Designing a minibinder for an Aha1-like domain from Bacteroidota

Our target was a Bacteroidota protein containing an Activator of Hsp90 ATPase homologue 1/2-like C-terminal domain. The site ran from a group of strands, across a proline-bearing loop, to a helical region with both charged and aromatic side chains. Every structure and every effect on binding described here was predicted by computer, not measured.

The target sequence: MEITHELKINASSETIYKAVATEKGIQGWWSQNSKVGETEGSESLLKFIKEGTPVDMGFKTLVLEPNKKVVWECNAMPNPAWLGTKLITEITETENGCEVIFSHTGFEEKWKGHDAFEQTKGTWNHFVQSLEAYCETGEGQAW

The starting minibinder, 71 residues long: SSRAERVLARGYEILRERAKRDPEFREKFDILDKLYYARQAGRLDDDDPDYTRDRFELLFAELWPEWWRDR

Backbone model:
Amino acid sequence: MEITHELKINASSETIYKAVATEKGIQGWWSQNSKVGETEGSESLLKFIKEGTPVDMGFKTLVLEPNKKVVWECNAMPNPAWLGTKLITEITETENGCEVIFSHTGFEEKWKGHDAFEQTKGTWNHFVQSLEAYCETGEGQAW
Amino acid sequence: SSRAERVLARGYEILRERAKRDPEFREKFDILDKLYYARQAGRLDDDDPDYTRDRFELLFAELWPEWWRDR
């Protein structure tokens, strides 16, 4: 099972690539308190603090194709539905910006209709808007 | 990995702390607690329907704290 967003972002492919591949990018639209690996095989730790309770997520960078594709694999998460899933960003240049396919893939079928999966959809609705705003204006709504 | 285990253990501790404050949640938590200890001892067994990996994961996710689920 997967969650897919097709976005039209008025920014260069390099701007969008840096948003999803670099520490500064991730801090701008997703997690303000994060340490992000920027090479293939490196790991990232994203921290969220909700009402004084830390929620940590871990990822491994699987693929970096400059200005084209980024793939992360989730390897640490309190929500077990995320473990082993992949975040895939695919960037295609157009005449007036880029088309971006952002996908969260590899959810096991046992999660179909479960809150662990459905809540993830709602969270991505917020953060894909944050990503678009960050790429177009330099200011996202990271947590 | 050790990071994956630390993150899972932190999630479990959050649920355990809620169980101390909420008697209704505690009844639900007590089943998870048995599965968590079995997992930590390497005693989850896919041939035992009460102690499978899937049962642990589905129950852990079901008890996910509402305060972070809605944010």

At the start, binder helix 1 lay along the target's strands and its A76 to P78 stretch, while helix 3 covered target P80, K110 and W111. Each variant was built on, and compared with, the best design so far, which we will call the template.

1. We began with L15M, in helix 1, where the leucine had no steady contact with the target. The replacement was predicted to be harmless, though no improvement. Methionine made no lasting contact either, so this was probably just an exchange of similar hydrophobic side chains away from the interface.

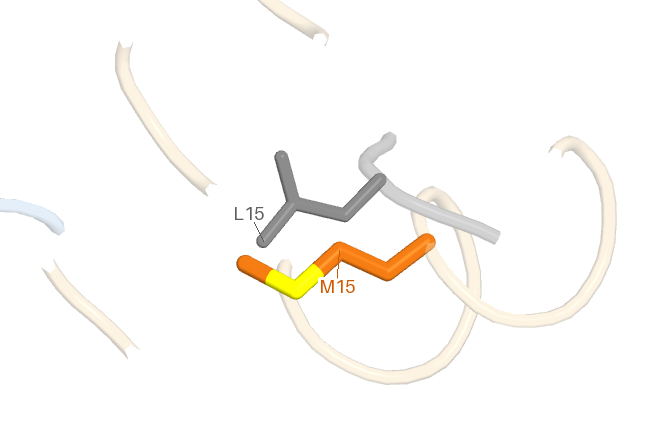
L15M, with no target residue close enough to draw; close-ups show the old side chain in gray, the new in orange and target residues in blue. Throughout, dashed lines are the polar contacts of just the one model drawn; some don't hold up in repeat predictions, and the text doesn't count them.

2. Next door, I14A shortened an isoleucine that rested against target T53. This was predicted to be harmful, and the template stayed. The variant had no reliable bound pose, so we could not read its contacts, but alanine was plausibly too short to cover T53.

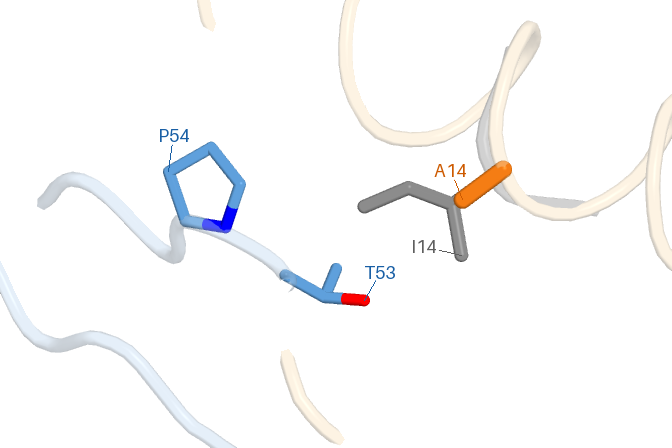
I14A laid onto the template's pose, with target T53 and P54.

3. A4N, R10K and D54H came together. In helix 1, A4 touched target A76 and R10 touched target P54; in helix 3, D54 formed a salt bridge with target K110. The combination was predicted to be very harmful, and no trustworthy pose emerged. Asparagine may have crowded a small nonpolar contact, and histidine removed a negative charge, but the blame could not be assigned.

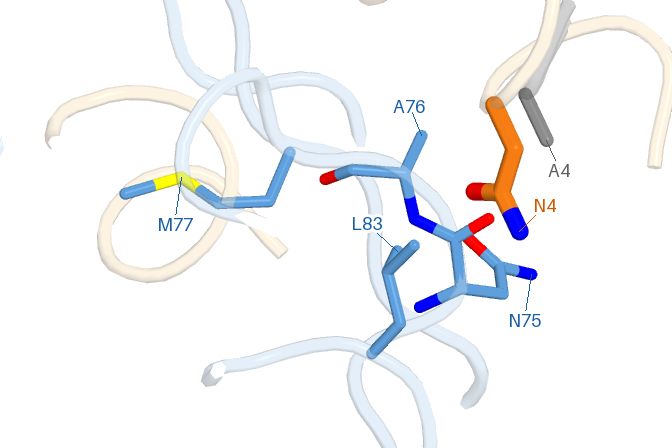
A4N laid onto the template's pose, with target N75, A76, M77 and L83.

4. G11A added a methyl group in helix 1, where glycine had made no steady target contact. The prediction was that it would be helpful, and this variant became the template. A11 now sat against target P78, and binder R3 gained a contact with target G58. The methyl probably filled a small gap beside the proline ring, and alanine also favors a helix more than glycine does.

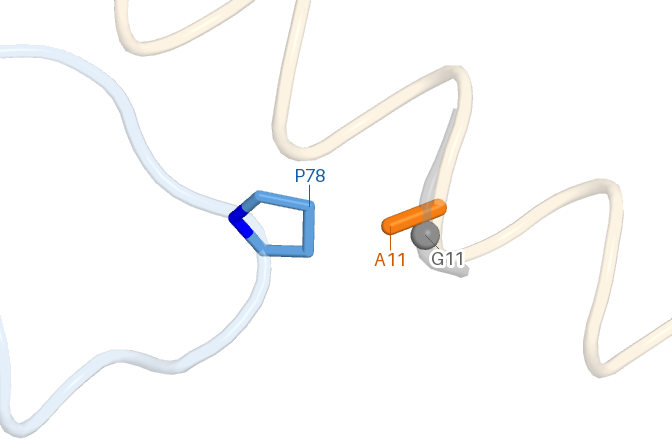
G11A, with target P78.

5. In helix 3 we then had E57K, L58K and A61M. E57 lay against target P80 and W111 and paired with target K110, L58 touched target W111 and H114, and A61 nestled against P80 and W111. Together they were predicted to be severely harmful. With no dependable pose, we could only infer why: the new lysines brought positive charge toward K110, while methionine needed more room than alanine.

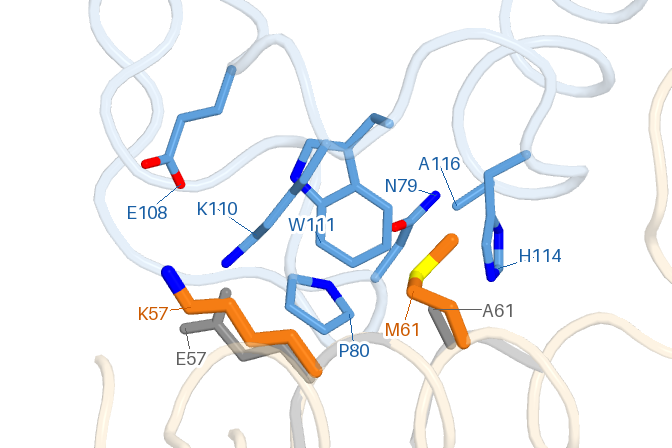
E57K and A61M laid onto the template's pose, with target residues including P80, K110 and W111.

6. The next variant combined R3K, R10Q and E57F. R3, in helix 1, had a salt bridge to target E43 and hydrogen bonds to target N75 and the backbone of S44 and F59. R10 only grazed target P54 and D56, and E57 lay by target P80, W111 and K110. This set was predicted to be harmful. K3 kept the links to E43 and S44 but not N75 or F59, and F57 still covered P80 and W111 without the salt bridge. New bonds from Q10 to target D56 and binder R69 to target D115 apparently did not compensate, though no single cause was isolated.

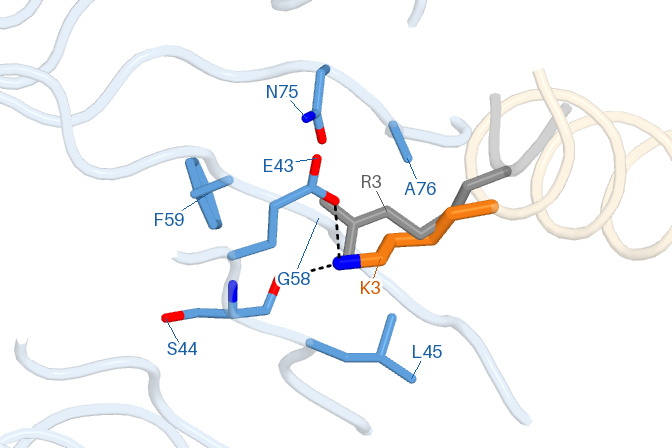
R3K, with target residues including E43, S44, F59 and N75.

7. R3L, Y37N and P65T altered one position in each helix. R3 held its polar network around target E43, while Y37 in helix 2 and P65 in helix 3 had no steady target contacts. The variant was predicted to be greatly helpful and became the template, carrying all three forward. L3 gave up the network and leaned on target A76; N37 stayed clear of the target. T65 met target D115, A116 and Q119, with a backbone hydrogen bond to Q119, and binder W67 gained contacts with target K50, T53 and V55. Removing a proline may have let the end of helix 3 settle onto the site, but the credit belonged to the set.

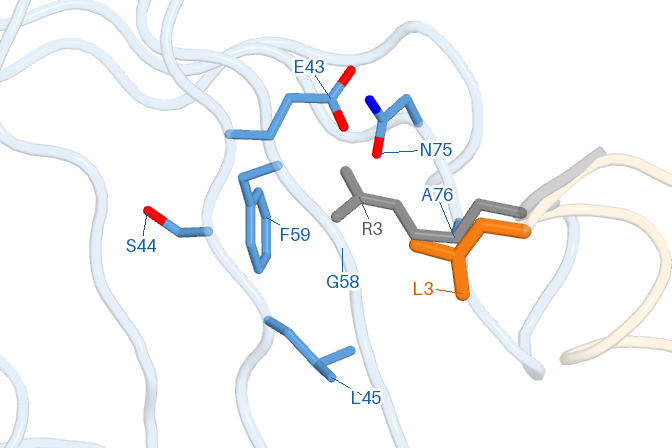
R3L, with target residues including E43, S44, L45 and A76.

8. L3F put an aromatic ring where leucine touched target A76. It came out as harmless in the prediction, with no gain, so we kept leucine. Phenylalanine reached target L45 as well as A76, suggesting that this edge had room for a larger hydrophobic group without needing one.

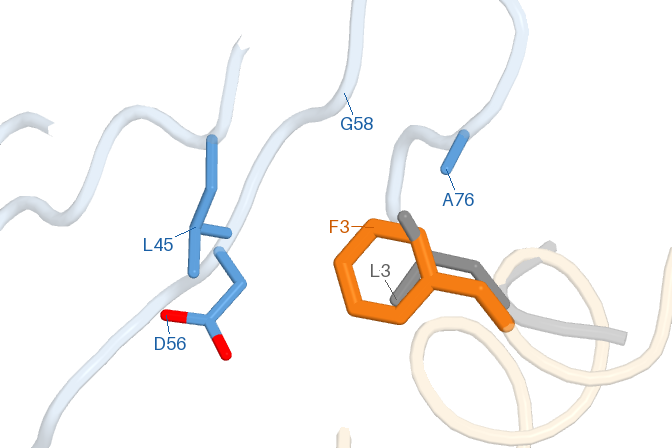
L3F, with target L45, D56, G58 and A76.

9. E57S shortened the glutamate that lay on target P80 and W111 and bridged to K110, close to the like charge of target E108. The predicted effect was neutral, and the template stood. Serine hydrogen-bonded to K110 and still touched W111. Losing the salt bridge may have been offset by this bond and by less repulsion from E108.

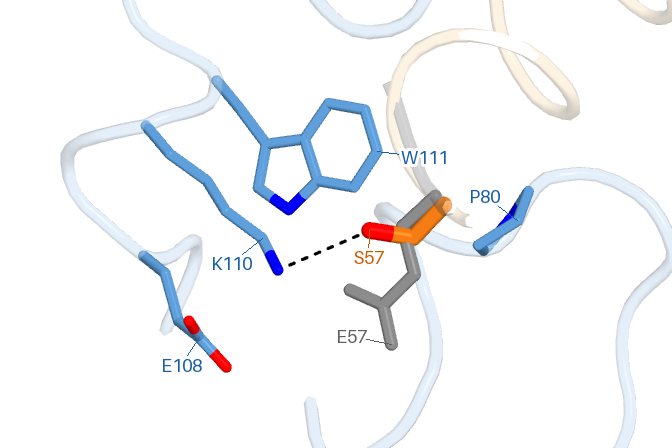
E57S, with target P80, E108, K110 and W111.

10. D54E lengthened the other acidic residue paired with target K110, which also sat near target E108. This too was predicted to be harmless without being helpful. E54 touched K110 but no longer formed the salt bridge, and binder W68 picked up target F48. That particular ion pair therefore seemed dispensable.

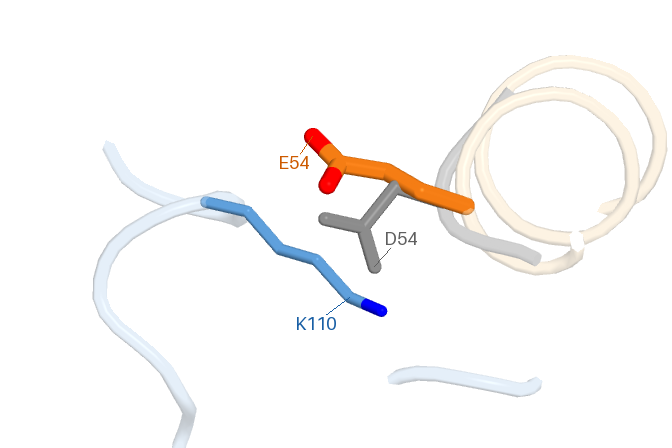
D54E, with target K110.

11. Back in helix 1, V7I enlarged a valine seated on target A76, M77 and P78. Predicted binding was essentially unchanged, and valine stayed. Isoleucine kept those contacts and added target D56 and M57. Valine presumably covered the useful part of this patch already.

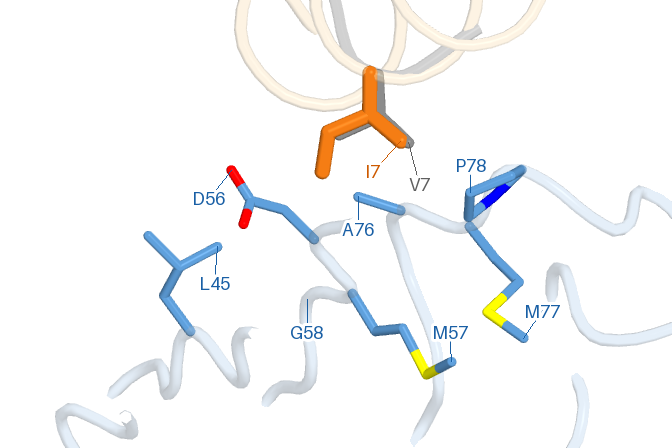
V7I, with target residues including D56, M57, A76, M77 and P78.

12. D70I fell in the binder's tail, where aspartate had a backbone hydrogen bond to target K50. The replacement was predicted to be harmless and was not adopted. Isoleucine made no steady target contact, so the lost bond probably contributed little, as often happens near a flexible chain end.

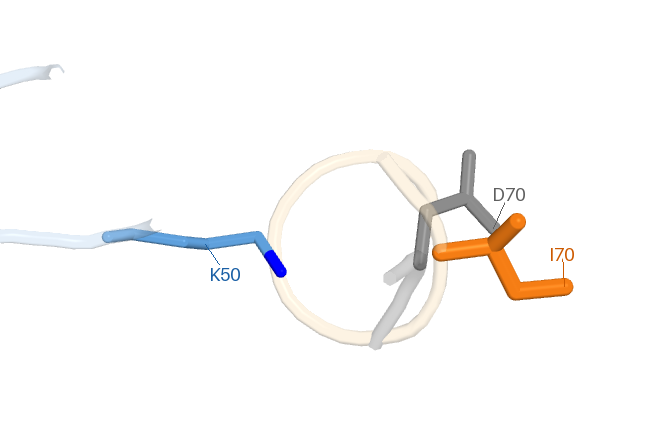
D70I, with target K50.

13. A61F replaced the helix 3 alanine that lay against target P80 and W111. It was predicted to be very harmful. The ring actually touched more of the target, adding N79, D115 and A116. But binder L58 lost its backbone hydrogen bond to target H114, T65 lost target D115, and W68 lost target Q119. The likely lesson was that a bulky group here wedged the helix out of position, so extra contacts at one residue came at its neighbors' expense.

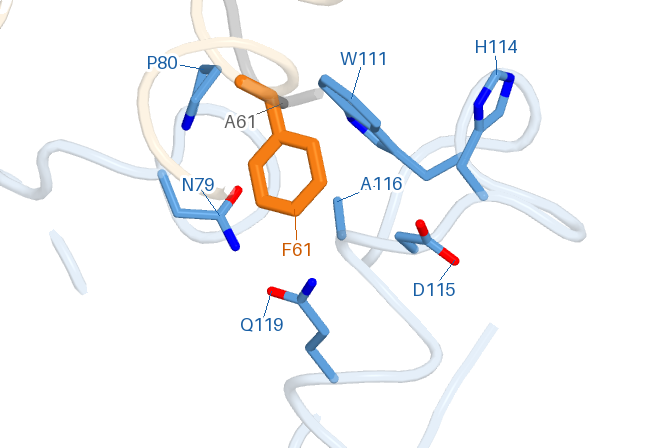
A61F, with target residues including N79, P80, W111, D115 and A116.

14. A11G, R55G and T65V were tried together. A11 touched target P78, R55 in helix 3 had no steady target contact, and T65 met target D115, A116 and Q119. The combination was predicted to be harmless overall, leaving the template in place. Neither glycine contacted the target, while V65 kept threonine's packing without the hydrogen bond to Q119. Shape thus seemed to matter more than a hydroxyl at position 65. The contacts did not explain why A11, helpful earlier, could now be spared.

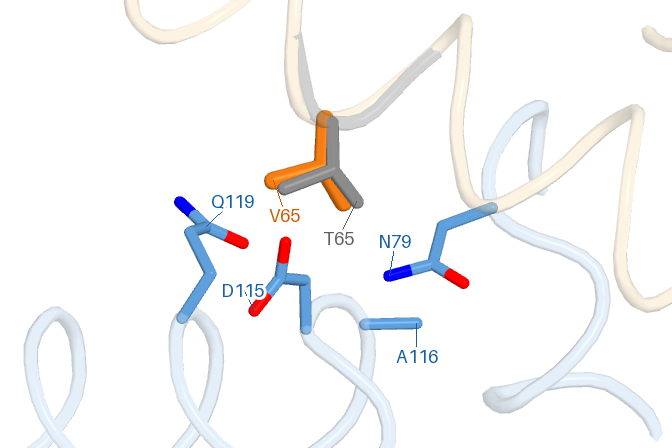
T65V, with target N79, D115, A116 and Q119.

15. Then came A4L, R53K and E57S. A4 touched target A76, while in helix 3, R53 bridged to target E108 and E57 to target K110. Here the prediction was no real change, and none was kept. L4 reached target L83 as well as A76, K53 had no steady contact, and S57 again hydrogen-bonded to K110; binder L58 lost target H114. These salt bridges appeared expendable, although gains and losses could have cancelled.

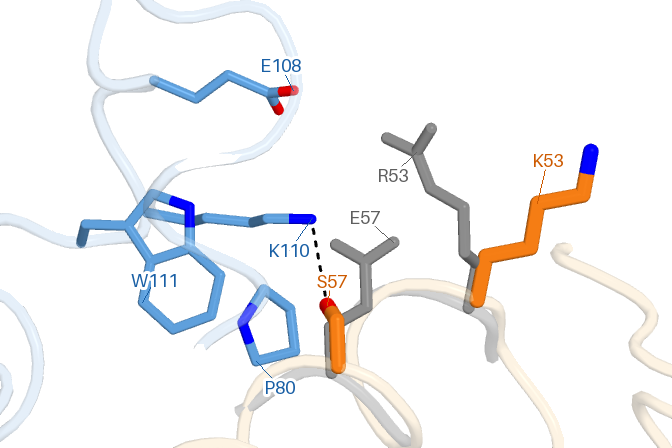
E57S and R53K, with target P80, E108, K110 and W111.

16. L3R, L15M and T65P restored two starting residues and repeated a helix 1 replacement. L3 had rested on target A76, L15 had no steady target contact, and T65 met target D115, A116 and Q119. The variant was predicted to be strongly harmful. R3 regained target E43 and S44, but M15 and P65 made no steady contacts, and binder W67 and W68 each lost a contact with target K50. Since L15M alone had been harmless earlier, the damage probably came from position 3, position 65 or both. N37 was still present and evidently could not sustain the earlier gain.

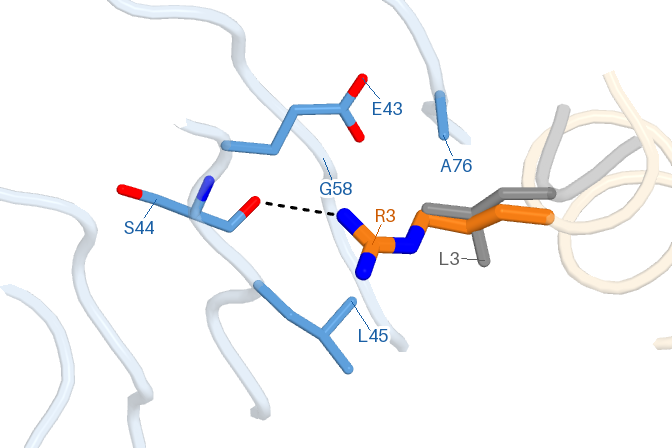
L3R, with target E43, S44, L45, G58 and A76.

The best design overall was variant 7, carrying R3L, G11A, Y37N and P65T. It was predicted to bind far better than the starting design, with a confidently modelled interface.

Its sequence: SSLAERVLARAYEILRERAKRDPEFREKFDILDKLYNARQAGRLDDDDPDYTRDRFELLFAELWTEWWRDR

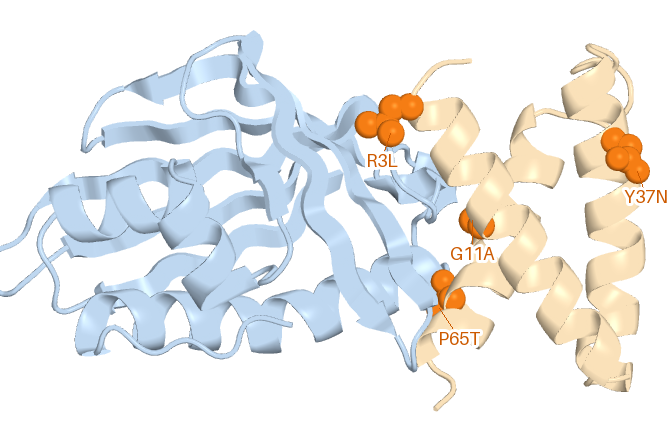
The final complex, with the target in pale blue, the binder in pale orange and side chains differing from the start as orange spheres.

So what did this target want? The predictions favored two helices making close, largely nonpolar contact. In helix 1, that meant leucine or phenylalanine at position 3, and valine or isoleucine at 7, along the target's A76 to P78 stretch. Position 14 did better with isoleucine than alanine against target T53, while alanine at 11 beside target P78 was useful but not always necessary.

In helix 3, they favored a small residue at 61 against target P80 and W111, with L58 alongside, and threonine or valine at 65 facing target D115, A116 and Q119. Binder W64, W67 and W68, never replaced, covered the surface around target K50, V55 and P78. Near target K110, acidic or small polar side chains were accepted, and individual salt bridges seemed optional.

The clearest things to avoid, by these predictions, were bulk at 61 and trimming I14 to alanine. On the evidence of combined replacements only, the predictions also disfavored lysines at 57 and 58, and the return of arginine at 3 together with proline at 65.